Client: The target is the bacterial acyl-CoA thioester hydrolase YciA, and the binder is a minibinder of 80 residues. Which surface of the target does it cover?
Target sequence: MSERIPSGELCVRTLAMPGDTNPNGDIFGGWVLSQMDIAGGIYSGKRCSGRTVTVAVDSMTFHRPVLVGDVVCCYCETVKEGNTSLAVKIEAWVIRKHESHRTIVTEGVFTYVAVDENRKPRSINSSEY
Starting binder sequence: GEELEERLAELLSEQIELKSNFLRLMREYKERFEEARKGGESPEEYKRLKREYFKVQERYVKRHFEILEEIQEVMEALKQ

Here is the predicted structure of the unmutated complex.
Amino acid sequence: MSERIPSGELCVRTLAMPGDTNPNGDIFGGWVLSQMDIAGGIYSGKRCSGRTVTVAVDSMTFHRPVLVGDVVCCYCETVKEGNTSLAVKIEAWVIRKHESHRTIVTEGVFTYVAVDENRKPRSINSSEY
Amino acid sequence: GEELEERLAELLSEQIELKSNFLRLMREYKERFEEARKGGESPEEYKRLKREYFKVQERYVKRHFEILEEIQEVMEALKQ
């Protein structure tokens, strides 16, 4: 198989609705970005056992548009661990309406910092809980 | 120094609050869209709701990246 498949853990699965469109009727790219960041937050929160904060978004590649009715699936994979930070590769894939295969639409690397109850950086291996 | 560490904490706190508020607003707007569909609201009222929501999303995205830029600047300065 030469086809690309999703890499990482599925963290967000959501339906692109008509309300998620820009004034021109296209799914807003900012909405897609927000879904990816939500996924990264869920993923990094689990890895870091507590609250994390997005501190960087890099290497964004926009492959294809998201259409109304698409099921957007965000996959997360750790690409680097620092002392207080976690770099997460996030791939946004869609299942088009009436199709069963997945198509990649956007990918990027989001960096999260683990924080304590005072919102200061903490070790990713410590626990906020 | 100490001023930069305090500024970083402020930026991280602002990022947390920004995302928390946006997630709350997203949920609220999804409920309002559902109510509009069930209540049979006019097409014009639905369009108004979409414009409000888009402005909220656009504002979030702009501020999100402004904060990211400042965080990167402060973190880079802390390495000096």

Consultant: It covers a mostly greasy patch with charged edges. The center is a target strand, Val53 to Val57, beside a helix carrying Leu33, Asp37 and Ile38. Around them lie the loop from Met17 to Pro23, Phe28, and a rim with Arg119, Lys120 and Pro121. Two binder helices lie on this patch. Helix 1 uses Leu12, Ile16 and Lys19; helix 2 uses Phe54, Phe65, Leu68 and Gln72. The structures and the changes in binding are all computed, and none has been measured.

Client: Start with binder Leu68, which sits on target Thr54, Val55 and Val57. What does the edit p.Leu68Trp do?

Consultant: Predicted binding is much weaker, and the starting design remains the working design. The model no longer places the binder with confidence, so Trp68 has no contacts to read. Trp is far bulkier than Leu, and there is probably too little room for it against the strand.

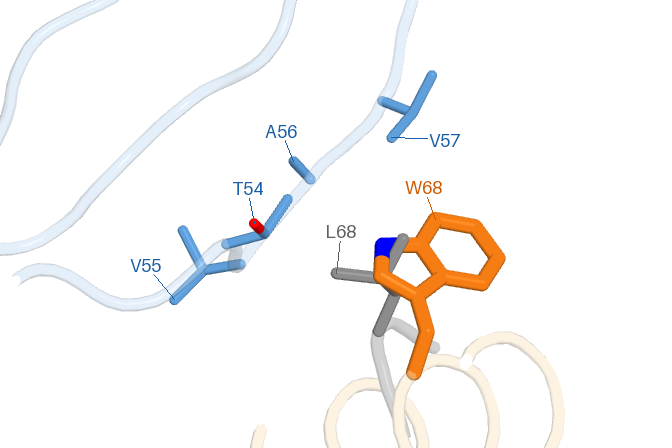
Close-up of p.Leu68Trp, with the old side chain gray, the new one orange and target residues Thr54, Val55, Ala56 and Val57 blue. Throughout, dashed lines are the polar contacts of just the one model drawn; the text goes by what most predictions agree on, which may be fewer bonds.

Client: Next, two edits on helix 1: p.Ile16Tyr + p.Phe33Asn. Binder Ile16 packs against target Arg51, Val53 and Arg119, and binder Phe33 against target Gly19.

Consultant: This mutant is also predicted to bind much more weakly, so it is not carried forward. No reliable placement emerges. Both edits put polar groups where the working design has purely greasy side chains, which may be the trouble, but the pair can't say which edit matters more.

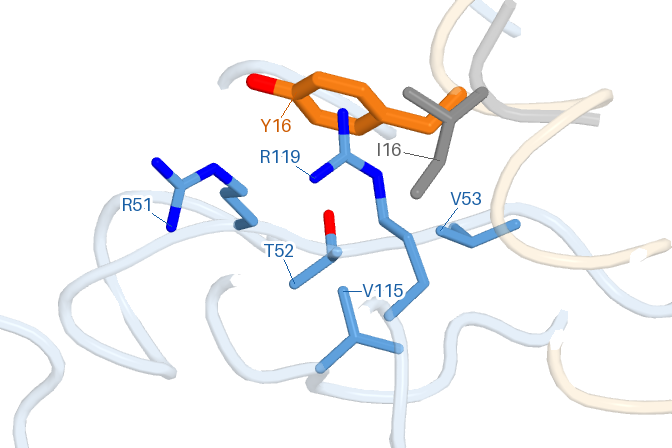
Close-up of p.Ile16Tyr, with target residues Arg51, Thr52, Val53, Val115 and Arg119.

Client: What about p.Leu68Trp + p.Gln72Leu? In the working design, the side chain of binder Gln72 hydrogen-bonds to the backbone of target Val55.

Consultant: Predicted binding is greatly reduced, and the working design stays. The complex is again left unresolved. Trp68 alone already gives this result, so the mutant says little about Leu72, though Leu could not make the hydrogen bond that Gln72 makes.

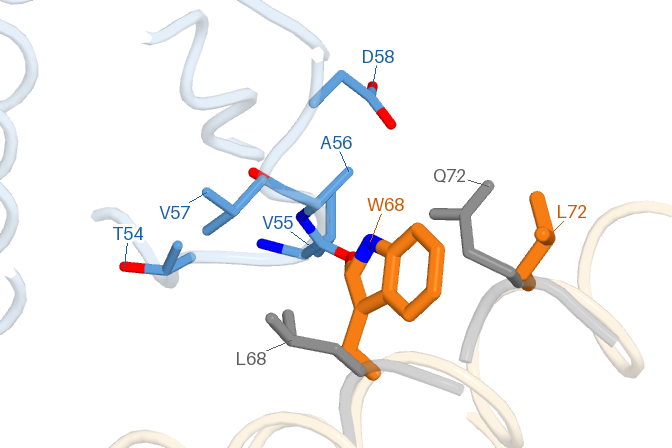
Close-up of p.Leu68Trp + p.Gln72Leu, with target residues Thr54, Val55, Ala56, Val57 and Asp58.

Client: Then p.Ala9Trp + p.Gln72Tyr. Binder Ala9 is at the rim, only just reaching target Arg119 and Lys120.

Consultant: Much weaker predicted binding, and nothing is carried forward. The model finds no dependable arrangement. Each edit swaps in a large aromatic ring, so crowding is a plausible cause, but the two effects can't be separated.

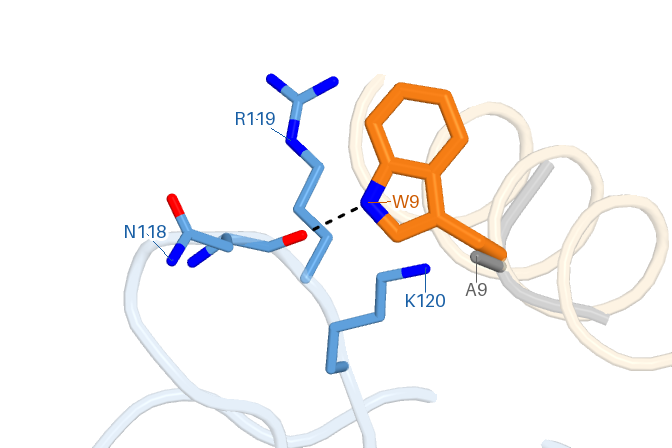
Close-up of p.Ala9Trp, with target residues Asn118, Arg119 and Lys120.

Client: Now p.Leu12Ile + p.Phe54Ala. Binder Leu12 touches target Val53 and Pro121, while binder Phe54 fills a spot by target Asn22, Pro23 and Phe28.

Consultant: Predicted binding is weaker, though this time the pose holds. The working design is kept. Ile12 stays on Val53 but trades Pro121 for Arg119, and Ala54 keeps only Phe28. Elsewhere, binder Lys19 loses its hydrogen bond to the backbone of target Asp37, and binder Val61 and His64 lose their packing. A few small contacts appear in return. The lost bulk at position 54 probably contributes, but the edits were not tried apart.

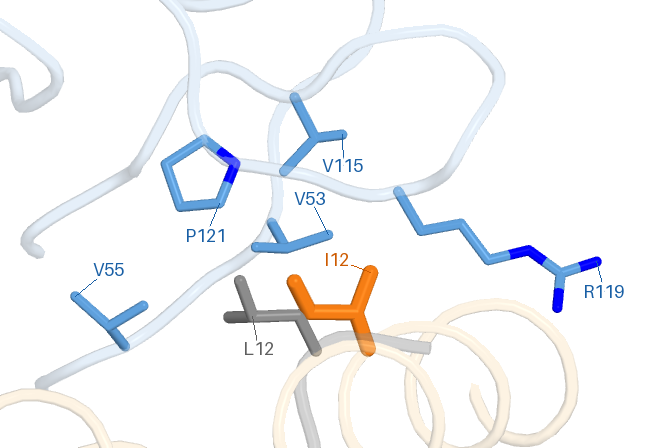
Close-up of p.Leu12Ile, with target residues Val53, Val55, Val115, Arg119 and Pro121.

Client: How does p.Tyr53His + p.Leu68Phe fare? Binder Tyr53 rests on target Gly19.

Consultant: Predicted binding is much weaker, and the working design is unchanged. With no trustworthy pose, neither new side chain can be followed. Phe is larger than Leu and may not fit at 68, but this mutant alone can't separate that from the loss of Tyr53.

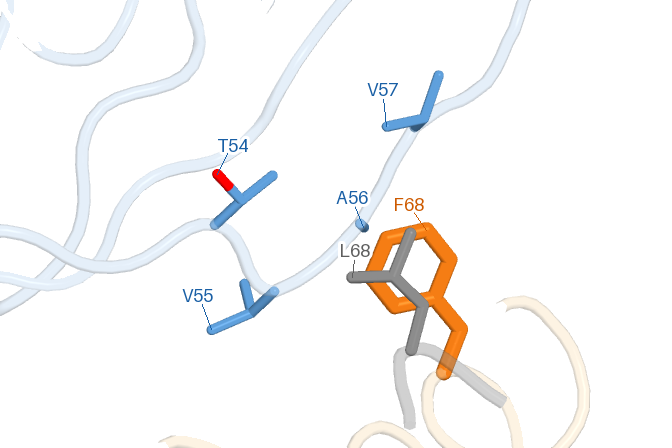
Close-up of p.Leu68Phe from the mutant that also carries p.Tyr53His, with target residues Thr54, Val55, Ala56 and Val57.

Client: Does p.Leu68Phe by itself clear that up?

Consultant: It does for position 68: predicted binding is again much weaker, so Leu68 stays. Phe68 alone is enough to cost the model its confident placement. Since Trp also fails here, the likely reading is that the spot beside target Thr54, Val55 and Val57 has no room for an aromatic ring. The effect of His53 remains unknown.

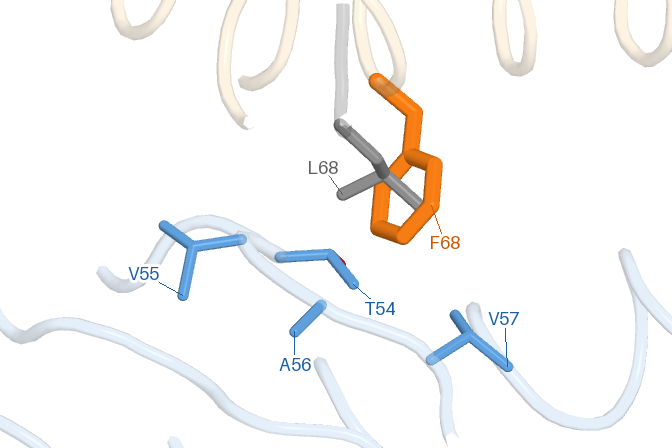
Close-up of p.Leu68Phe as a single edit, with target residues Thr54, Val55, Ala56 and Val57.

Client: Back to binder Ile16, between target Arg51, Val53 and Arg119. What follows from p.Ile16Thr?

Consultant: A large drop in predicted binding, and the edit is dropped. The binder's position becomes uncertain. Thr is smaller and more polar than Ile, so it probably gives less greasy contact with Val53.

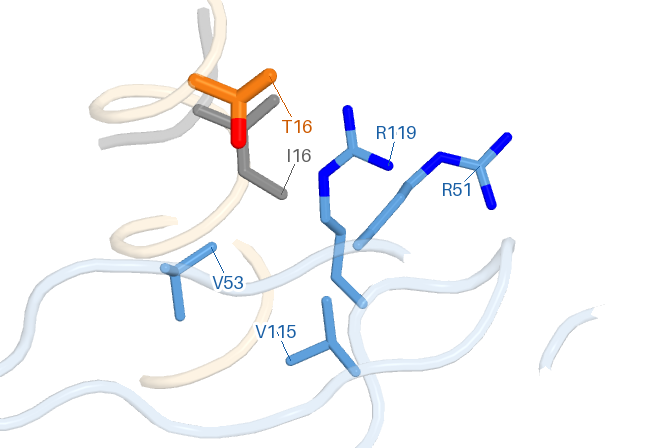
Close-up of p.Ile16Thr, with target residues Arg51, Val53, Val115 and Arg119.

Client: And p.Lys19Ile + p.Phe65Tyr? Binder Lys19 forms a salt bridge with target Asp37, and binder Phe65 packs on target Leu33 and Val57.

Consultant: Predicted binding is far weaker, so both original residues stay. The computed complex is not reliable enough to show new contacts. Ile carries no charge and cannot pair with Asp37, which likely hurts, though Tyr65 may share the blame.

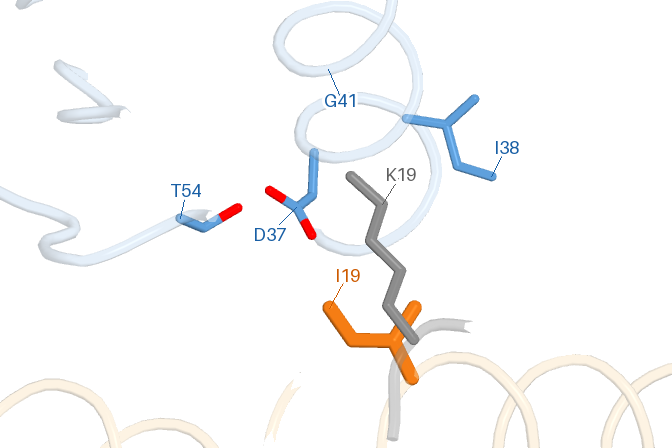
Close-up of p.Lys19Ile, with target residues Asp37, Ile38, Gly41 and Thr54.

Client: Position 65 comes up again in p.Phe33Tyr + p.Phe65Tyr.

Consultant: Predicted binding is reduced, less drastically than in the previous mutant, and the working design holds. Tyr65 still packs on target Leu33 and Val57, but Tyr33 has no lasting contact with the target, and binder Val61 comes away from target Phe28. The added hydroxyls may suit these greasy spots poorly; which one matters more is open.

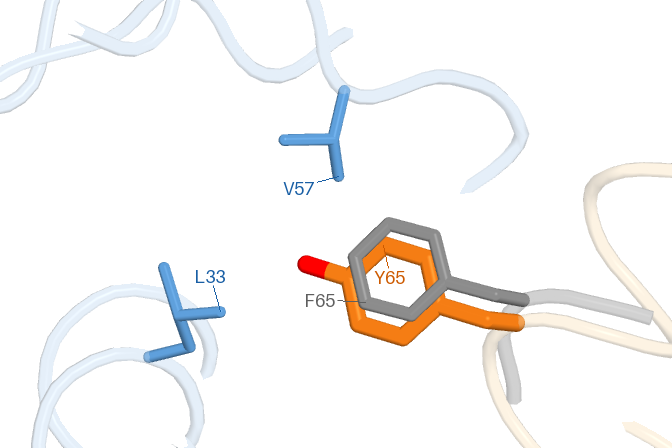
Close-up of p.Phe65Tyr, with target residues Leu33 and Val57.

Client: Consider p.Glu3Ala + p.Lys30Arg, both on helix 1. Neither original side chain has a steady contact with the target.

Consultant: Predicted binding is stronger, and both edits are carried into the new working design. Arg30 now forms a salt bridge with target Asp20, while Ala3 still touches nothing. The new pairing of opposite charges is the likeliest reason, but the edits were never tested separately, so Ala3 can't be ruled out.

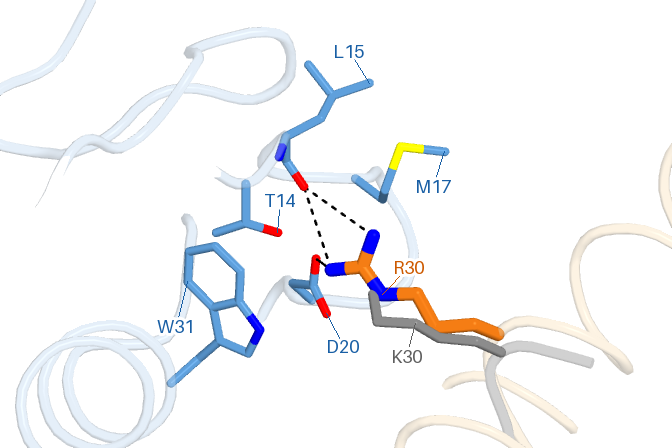
Close-up of p.Lys30Arg, with target residues Thr14, Leu15, Met17, Asp20 and Trp31.

Client: On that new background, what does p.Ala9Arg + p.Phe65Val do? Binder Ala9 now packs on target Lys120.

Consultant: It makes predicted binding weaker, so the working design stays. Arg9 reaches both Arg119 and Lys120, while Val65 loses the hold that Phe65 has on target Leu33 and Val57. Binder Met75 also leaves target Val55. Two things could plausibly hurt, an extra positive charge beside two others and a side chain too small at 65, and the mutant doesn't tell them apart.

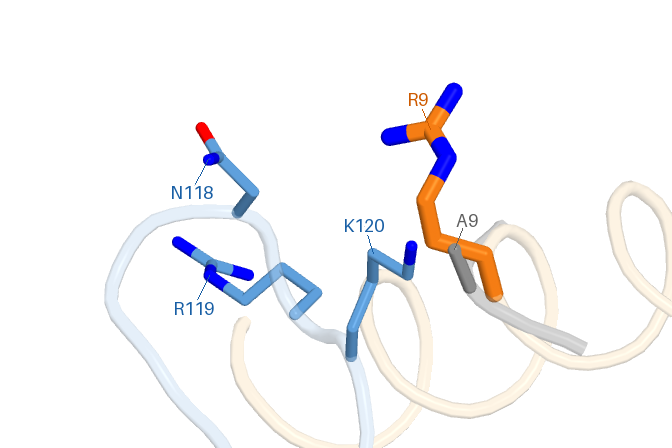
Close-up of p.Ala9Arg, with target residues Asn118, Arg119 and Lys120.

Client: Binder Gln57 packs on target Phe28. What about p.Gln57Arg?

Consultant: Predicted binding is much weaker, and Gln57 is retained. Arg57 does gain a salt bridge with target Asp20 and packs on target Trp31, but the whole binder shifts. Binder Leu12 leaves Pro121, Phe33 leaves Gly19, and Lys19 loses its hydrogen bond to the backbone of Asp37. Asp20 is already paired with Arg30 in the working design, so a second Arg probably adds little to offset those losses.

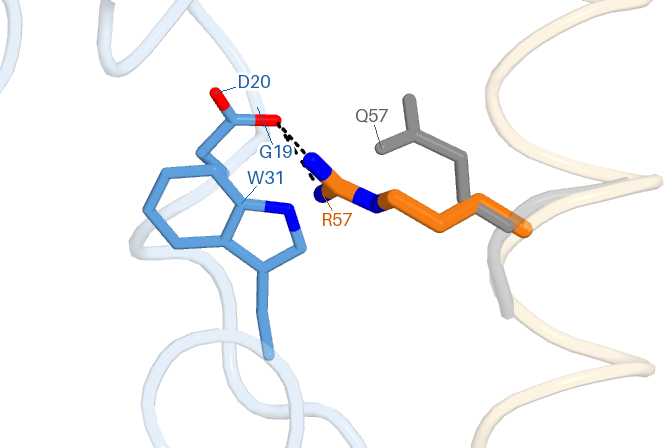
Close-up of p.Gln57Arg, with the old binder laid onto the new pose and target residues Gly19, Asp20 and Trp31.

Client: Now p.His64Phe. Binder His64 packs only on target Thr54.

Consultant: Predicted binding is improved, and Phe64 joins the working design. The new ring packs on target Leu33, Asp37, Thr54 and Val57, at the cost of binder Met75's contact with Val55. A greasier side chain probably suits the neighborhood of Leu33 and Val57 better than His.

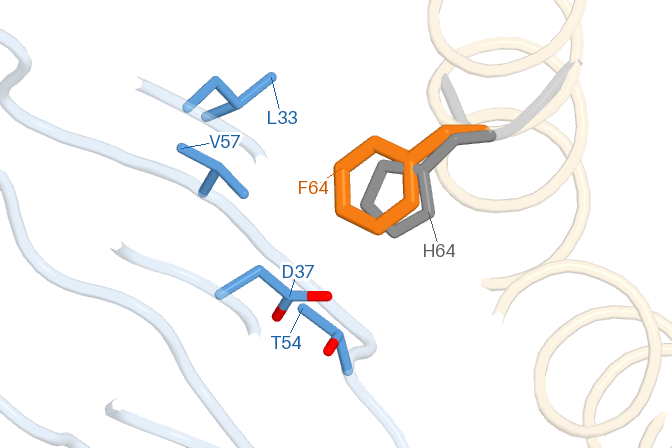
Close-up of p.His64Phe, with target residues Leu33, Asp37, Thr54 and Val57.

Client: Binder Glu6 has a salt bridge with target Lys120. Is p.Glu6Gln any different?

Consultant: Predicted binding is essentially unchanged, so the edit is not adopted. Gln6 has no charge, the salt bridge disappears, and binder Ala9 also loses its packing on Lys120. That rim contact therefore seems to contribute little.

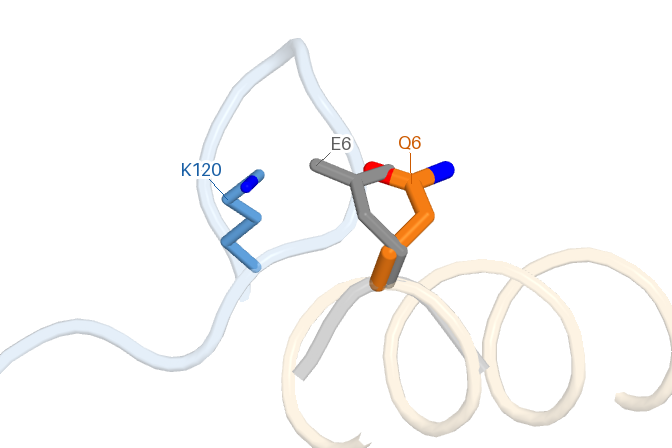
Close-up of p.Glu6Gln, with target residue Lys120.

Client: And p.Ser13Gly, where binder Ser13 hydrogen-bonds to target Arg119?

Consultant: No real change in predicted binding, and Ser13 stays. Gly13 has no side chain to make that hydrogen bond and hardly meets Arg119. The bond seems to be worth little here, perhaps because Ile16 still packs on the same Arg.

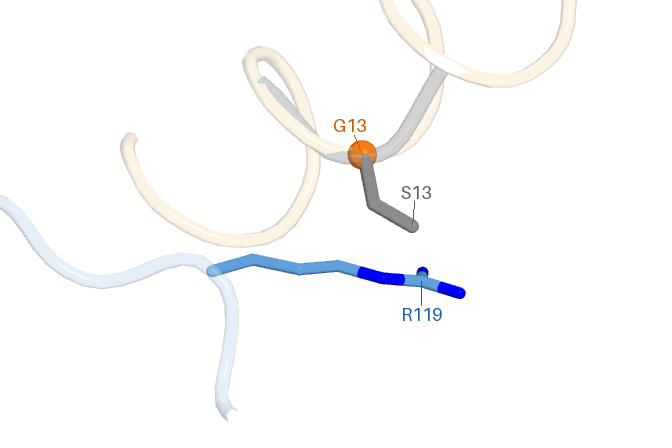
Close-up of p.Ser13Gly, with target residue Arg119.

Client: Which design comes out best overall?

Consultant: The one carrying p.Glu3Ala + p.Lys30Arg + p.His64Phe. Its predicted binding is far stronger than the starting design's, with a confidently modelled interface.
Final binder sequence: GEALEERLAELLSEQIELKSNFLRLMREYRERFEEARKGGESPEEYKRLKREYFKVQERYVKRFFEILEEIQEVMEALKQ

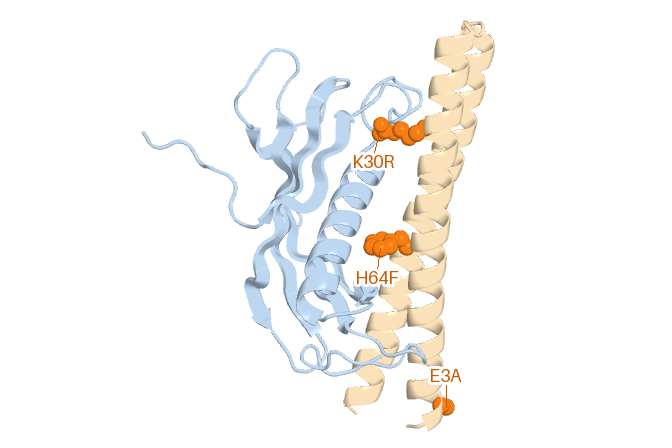
The whole final complex, with the target pale blue, the binder pale orange and the side chains that differ from the start shown as orange spheres.

Client: So what does this target want from a binder?

Consultant: The predictions favor a greasy core on the Val53 to Val57 strand, with a few well-placed polar contacts around it. Position 68 wants Leu, since both Trp and Phe fail there on their own. Position 16 wants a greasy, branched side chain such as Ile; Thr fails alone, and Tyr fails alongside another edit. Position 64 favors Phe over His.

Other lessons are less certain because the edits came in pairs. Phe looks best at 65, as every mutant with Tyr or Val there is weaker, and a large side chain at 54 also seems useful. Keeping Lys19 opposite target Asp37 and Gln72 on the backbone of Val55 looks prudent. Arg30 opposite target Asp20 is the probable source of one gain.

The predictions advise against Arg at 57, despite the salt bridge it forms, and give no support for Trp or Arg at 9. At the rim, Glu6 and Ser13 can lose their polar contacts with little predicted effect, so design effort is better spent on the core.